Side-chain replacements in a minibinder against a serine hydrolase family protein

Target, a serine hydrolase family protein: MKKQVLFIHSAGPQGNRQGSSGLIDHLQEQLGEAYHVLSPGMPDPDYALWKAQIVNEIKALDGEVLLVGHSLGGSILLKHLSEEDGQLTVSGLFLIAAPYWGKDDDWQNEEYALSDSFVSKLPQLPNLFLYHSLHDPVVPFAHAQHYAKQLPEAVTRVYEGDDHYFREGLPELVDDIKRI

Starting binder: MKRKPWVYTMYELGEEEFRELAEEILAENGLELDEDKKYLVEYEGEKVYIEPKDGFIFILERK

Predicted starting complex, target first:
């Protein structure tokens, strides 16, 4: 009955409008009772630990799911999907200000980097969305360009401002989810 | 109102078609294409960000 949304938050502290908490609160408020938004607390950043928790959260879900990843959560979620032979039907994947690891000297970590063939290993993703501010001071816009080059079918929403955290919410994310 | 397409890339269009589109957008703004420049201009009522060097034209979301 309720549509299921799994939200993987950004690295660093959460809560009290830190990290992803403001964005998650807005999303929950705007989606309302038609949706079940799960936003698990993740351990300290480590791909294997975050992947293991994502796997456990997905096991509790049934049928179609919507996946939202903010910043590091977006990078890890996409990499996880490129490695899974999952039974889960992913109706939409929404990546918000996600770093593209391995093409920026400041963003080097083999744990988070996608394989060269990752696109061919992704499941069917009929609805793929990218959101990034042109002047994001945390994750440079070039990272969104790297994703757009590899994922030409993704809807890429670009904002002129400098918002990385979207603490006041992201209305287009709500609208995009509701259209699915 | 959201538009499609949201991005044009040299990798999807090919170099010639990408260049022609970028030149058309820039010419309507009185500008010439310089591959070392980045542009934020108006085109058909939208804000458009152009990076010719890397082969991107993005149509920005409206506030």
């Amino acid at each position: 009955m309720k549509k299921q949304v799994l939200f993987i938050h950004s690295a660093g502290p959460q809560g009290n409008r830190q990290g992803s908490s403001g964005l998650i609160d807005h999303l929950q408020e705007q989606l309302g009772e038609a949706y079940h938004v799960l936003s698990p607390g993740m351990p300290d950043p480590d791909y294997a630990l975050w992947k293991a928790q994502i796997v456990n959260e997905i096991k509790a879900l049934d049928g179609e799911v919507l996946l939202v990843g903010h910043s590091l959560g977006g990078s890890i979620l996409l990499k996880h999907l490129s490695e899974e032979d999952g039974q889960l039907t992913v109706s939409g994947l929404f990546l918000i200000a996600a770093p593209y690891w391995g093409k920026d000297d400041d963003w080097q970590n083999e744990e988070y980097a996608l394989s060269d063939s990752f696109v061919s290993k992704l499941p069917q993703l009929p609805n793929l969305f990218l959101y990034h501010s042109l002047h994001d001071p945390v994750v440079p816009f070039a990272h969104a360009q790297h994703y757009a080059k590899q994922l030409p079918e993704a809807v890429t929403r670009v904002y002129e401002g400098d918002d990385h955290y979207f603490r006041e919410g992201l209305p287009e994310l709500v609208d995009d989810i509701k259209r699915i | 109102m959201k538009r499609k397409p949201w991005v044009y890339t040299m990798y999807e269009l090919g170099e010639e078609e990408f260049r022609e589109l970028a030149e058309e957008i820039l010419a309507e703004n009185g500008l010439e294409l310089d591959e070392d420049k980045k542009y934020l201009v108006e085109y058909e009522g939208e804000k458009v960000y152009i990076e010719p060097k890397d082969g991107f034209i993005f149509i920005l979301e409206r506030k």

Every structure and outcome below was computed, and none was measured in an experiment.

1. The first mutant carried K2H, in a binder loop where the lysine had no consistent contact with the target. The replacement was predicted to impair binding, and the starting design remained the running best. The mutant could not be placed reliably on the target, and the contacts offered no explanation for the loss.

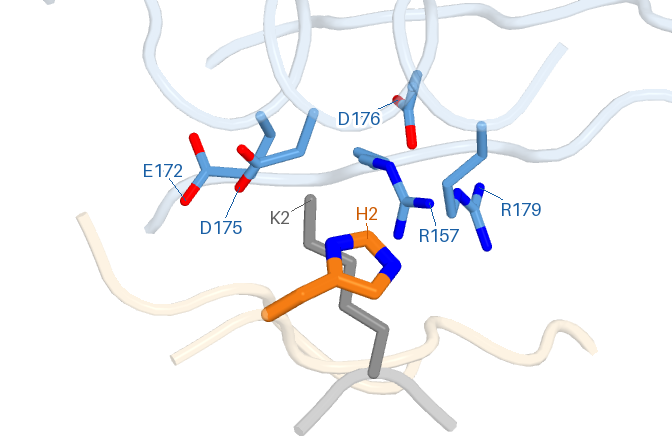
K2H overlaid on the earlier design's pose near target R157, E172, D175, D176 and R179, with the old side chain gray, the new one orange and target residues blue. Throughout, dashed lines are the polar contacts of just the one model drawn; the description keeps to bonds found in a majority of the models.

2. W6S and E51Q were made together. The binder's loop residue W6 had rested against target A154, V155 and T156 and hydrogen-bonded to the A154 backbone, while E51, in strand 3, had hydrogen-bonded to target Q145. Predicted binding was essentially unchanged, and neither replacement was kept. S6 touched target T156 and bonded to its backbone, and Q51 preserved the bond to Q145. These polar contacts may have compensated for the missing ring, although opposing effects of the two replacements could also have cancelled.

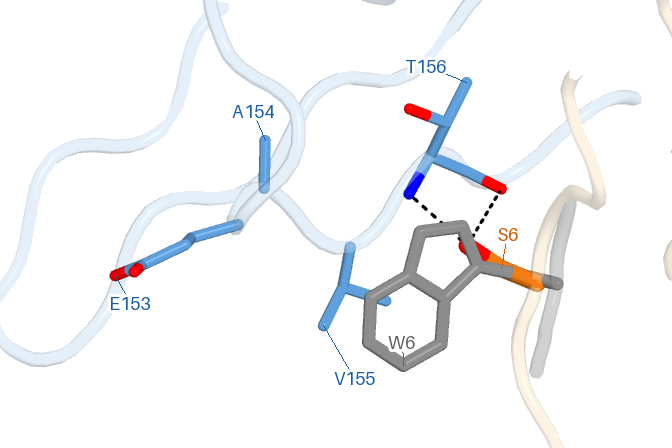
W6S beside target E153, A154, V155 and T156.

3. F58H changed a phenylalanine in binder strand 4 that had nestled among target F141, Q145, T156 and V158. It was predicted to impair binding severely and was dropped. No dependable model of the complex emerged. Histidine is smaller and more polar, and probably covered this largely nonpolar patch poorly.

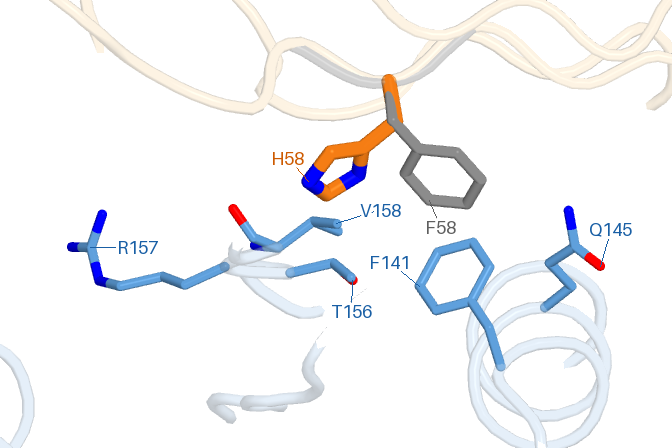
F58H overlaid on the earlier design's pose, with target F141, Q145, T156, R157 and V158.

4. In binder strand 3, Y49V replaced a tyrosine that had leaned on target L134 and F141. A large impairment of binding was predicted, so the tyrosine stayed. The mutant's position on the target was uncertain, but a short, branched valine presumably could not reach across both hydrophobic residues as the ring had.

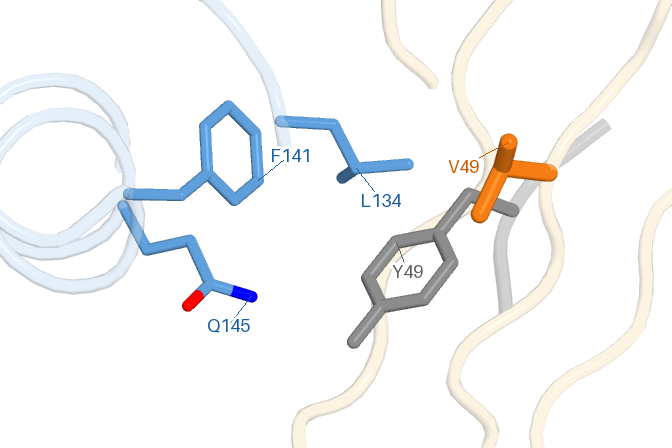
Y49V with target L134, F141 and Q145.

5. K47V, in the same strand, exchanged a lysine that had lain against target E160 and formed a salt bridge with it. This replacement was predicted to impair binding and was set aside. The bound arrangement was unresolved. Valine has neither the charge nor the reach to pair with the glutamate, which was a plausible cause.

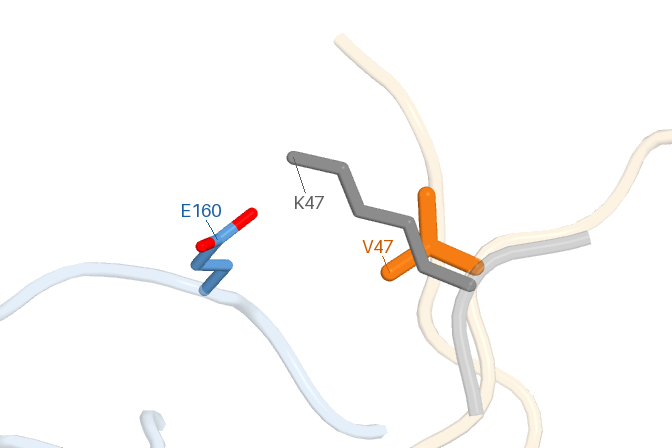
K47V next to target E160.

6. F58Y added a hydroxyl to the binder ring that contacted target F141, Q145, T156 and V158. Predicted binding was greatly impaired, and the running best stood. Without a trustworthy placement the reason could only be inferred: the hydroxyl at the ring's tip may have been crowded, or buried without a hydrogen-bond partner.

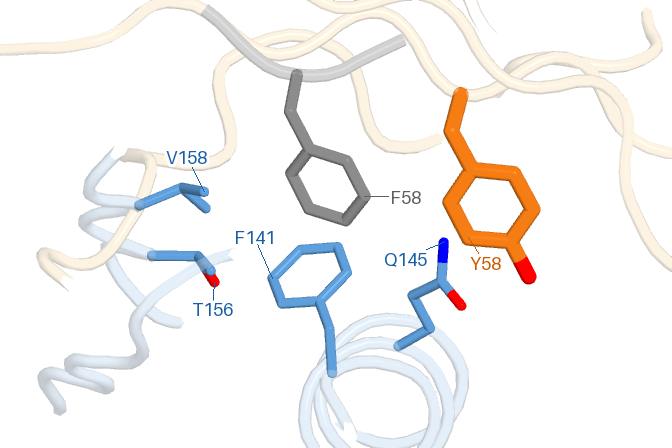
F58Y superimposed on the earlier design's pose among target F141, Q145, T156 and V158.

7. The next mutant combined Y49F with L60S. Binder Y49 had touched target L134 and F141, and the loop residue L60 had touched target V158 and E160. The pair was predicted to impair binding sharply and was discarded. It yielded no reliable complex. Serine probably gave up hydrophobic contact with V158, but the loss of the tyrosine hydroxyl may also have mattered, and the two effects could not be separated.

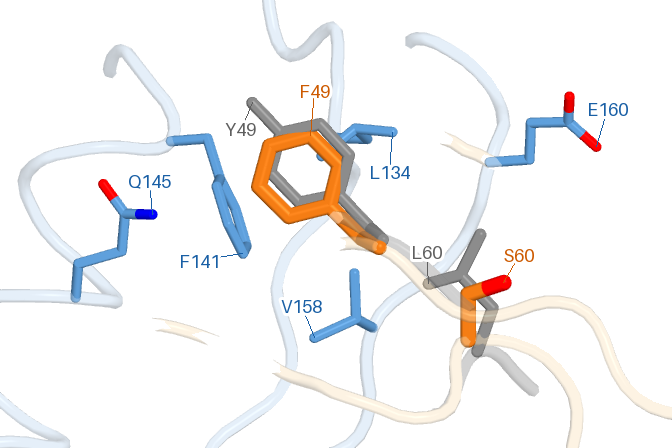
Y49F and L60S overlaid on the earlier design's pose, with target L134, F141, Q145, V158 and E160.

8. Y49I and F56L made two aromatic binder residues aliphatic. Y49 had met target L134 and F141, while F56, in strand 4, had lain along the target's helical residues Q145 and K149. Together they were predicted to impair binding, leaving the starting design as the running best. How this mutant docked was unclear. Branched side chains may have covered less surface than the flat rings, though neither replacement could be blamed alone.

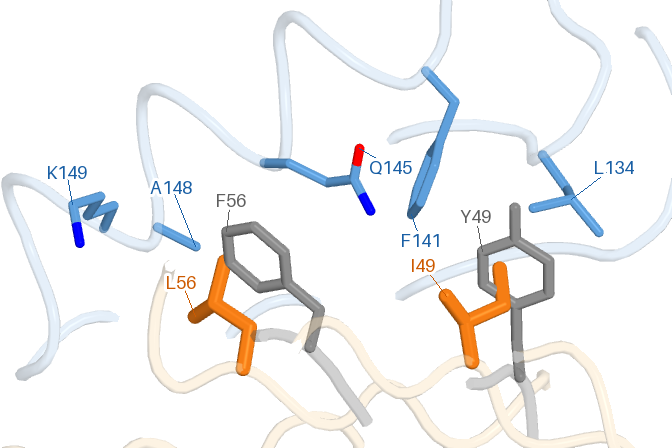
Y49I and F56L facing target L134, F141, Q145, A148 and K149.

9. F58W was paired with L60M. Binder F58 had sat against target F141, Q145, T156 and V158, and L60 against target V158 and E160. The combination was predicted to improve binding and became the running best. W58 kept the same partners, while M60 added target L134 and Y159 to those of leucine. Elsewhere, binder D54 gained contact with target Q145, and binder K47 lost its packing against target E160. The broader ring and the longer, flexible methionine probably filled the interface more completely, but this mutant did not separate their contributions.

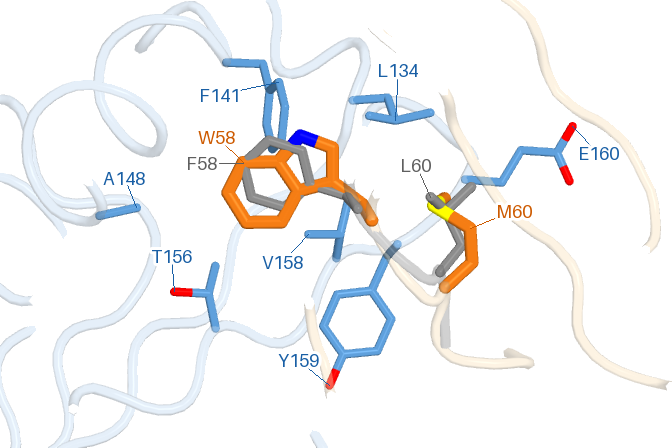
F58W and L60M with target L134, F141, A148, T156, V158, Y159 and E160.

10. D54E lengthened an acidic binder loop residue that had rested on target Q145. Predicted binding improved, and the replacement was carried forward. E54 itself only grazed target Q145 and K149, but binder K4 gained a hydrogen bond to the backbone of target P152, and binder F56 reached target A148. The benefit may have come from a small shift in how the binder sat, or from bringing a negative charge nearer K149.

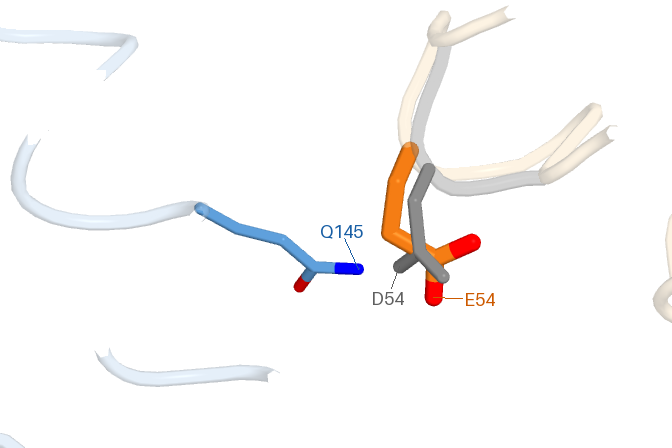
D54E beside target Q145.

11. W58F restored the binder's original phenylalanine while retaining M60 and E54. In the running best, the tryptophan had pressed against target F141, T156 and V158. The reversal was predicted to impair binding severely, so W58 was retained. No convincing bound structure was obtained. This single change showed that the tryptophan mattered to the prediction in this background, probably because its larger ring covered more of the patch.

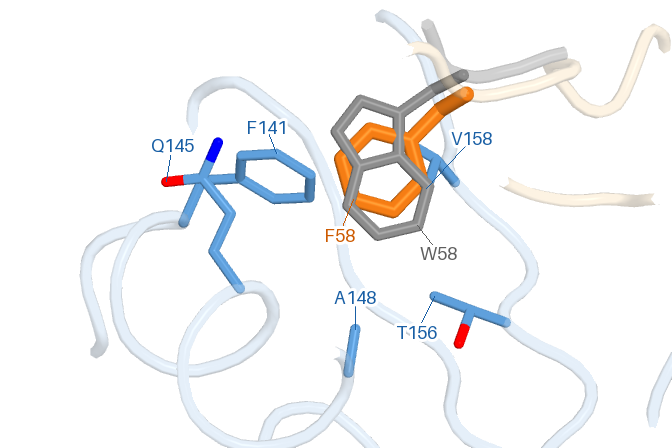
W58F among target F141, Q145, A148, T156 and V158.

12. E51D shortened the acidic side chain in binder strand 3 that had hydrogen-bonded to target Q145. It was predicted to improve binding greatly, making this mutant the running best. D51 kept the hydrogen bond, binder L40 gained contact with target L134, and binder E12 came close to the similarly charged target E153. The shorter side chain may have held Q145 while letting the surfaces settle closer, although the contact changes hardly explained so large a gain.

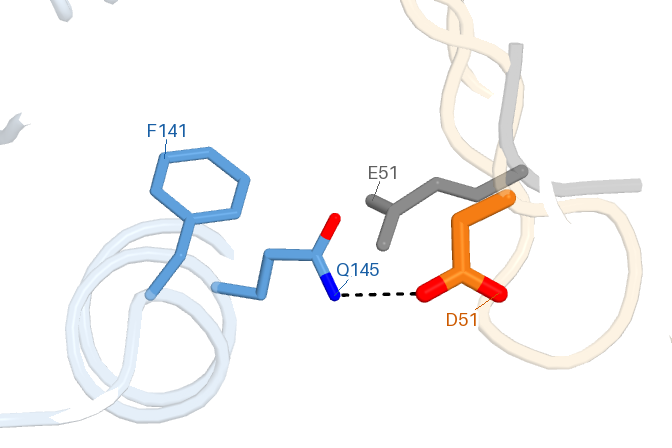
E51D with target F141 and Q145.

13. F56N put a small amide in place of the binder ring that had spanned target Q145, A148 and K149. The prediction was a large impairment of binding, and the replacement was not adopted. N56 hydrogen-bonded to Q145 but lost the ring's packing. Binder Y11 also parted from target K149, and target E153 lost both its salt bridge to binder K4 and its proximity to binder E12. A new hydrogen bond and less charge repulsion apparently could not repay the lost contacts.

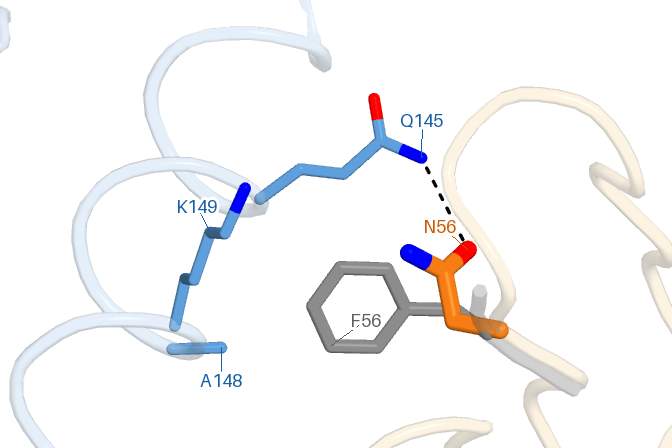
F56N alongside target Q145, A148 and K149.

14. Y49I was now made alone, removing the binder ring that lay on target L134 and F141. It was predicted to impair binding strongly, and the running best was unchanged. The mutant had no well-defined placement. As with valine, hydrophobic character seemed insufficient here without the tyrosine's reach, flat shape or hydroxyl.

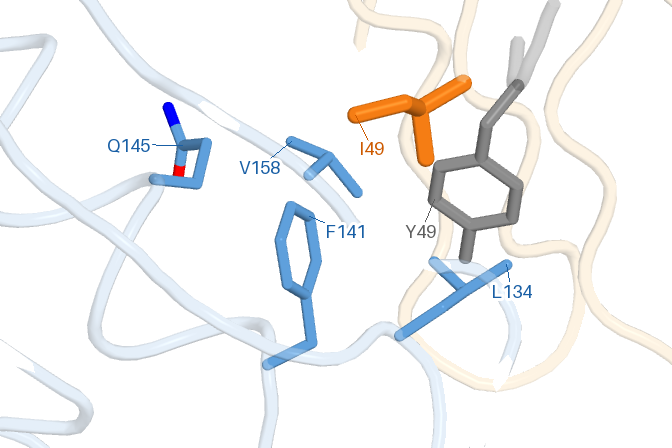
Y49I near target L134, F141, Q145 and V158.

15. W58Y replaced the binder tryptophan, which in the running best contacted target F141, Q145, A148, T156 and V158 and hydrogen-bonded to Q145. Binding was predicted to be greatly impaired, so tryptophan stayed. The complex could not be modelled with confidence. Tyrosine probably could not reproduce either the breadth of the indole ring or the position of its hydrogen-bond donor.

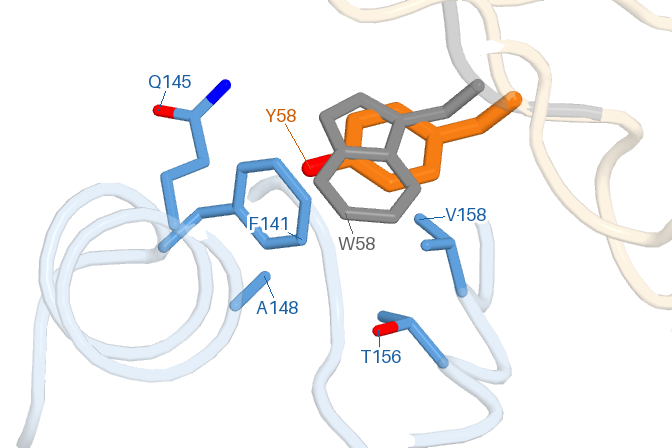
W58Y surrounded by target F141, Q145, A148, T156 and V158.

16. E61W altered a binder loop residue that had run along target strand residues R157, V158 and Y159. The glutamate had formed a salt bridge with R157 and a backbone-to-backbone hydrogen bond with V158, while lying near the negative charge of target E172. The replacement was predicted to impair binding severely and was rejected. W61 kept the backbone bond, touched R157, Y159 and E172, and hydrogen-bonded to E172, but the salt bridge was gone. Binder K4 also lost its bonds to target P152 and E153, and binder W6 its hydrogen bond to target A154. Pairing with R157 probably outweighed repulsion from E172, and the bulky ring may have shifted the binder.

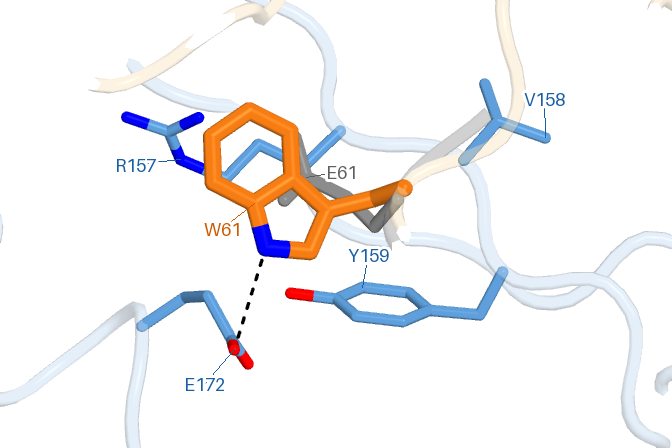
E61W with target R157, V158, Y159 and E172.

The best design overall was mutant 12, which carried E51D, D54E, F58W and L60M and was predicted to bind far better than the start, with a confidently modelled interface. Its sequence was: MKRKPWVYTMYELGEEEFRELAEEILAENGLELDEDKKYLVEYEGEKVYIDPKEGFIWIMERK

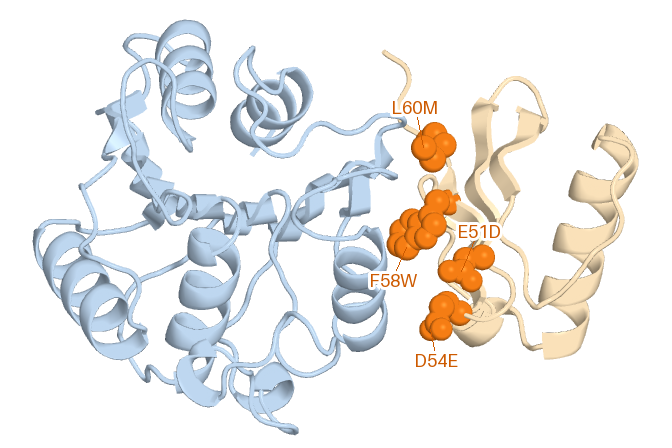
The final complex, with the target pale blue, the binder pale orange and side chains that differ from the start shown as orange spheres.

Against this target, the predictions favored an aromatic core on the binder's strands: tryptophan at 58 over target F141, T156 and V158, tyrosine at 49 against target L134 and F141, and phenylalanine at 56 along target Q145, A148 and K149. Methionine at binder position 60 extended the nonpolar contact, although its own effect was never isolated.

Around this core, they favored polar side chains of suitable length and charge. The binder's short D51 bonded to target Q145, and in the final complex its E54, K47 and E61 formed salt bridges with target K149, E160 and R157, respectively. The binder changes they disfavored were smaller rings at 58, branched aliphatic residues at 49, a small amide at 56, uncharged valine at 47, bulky tryptophan at 61 and, for unexplained reasons, histidine at 2.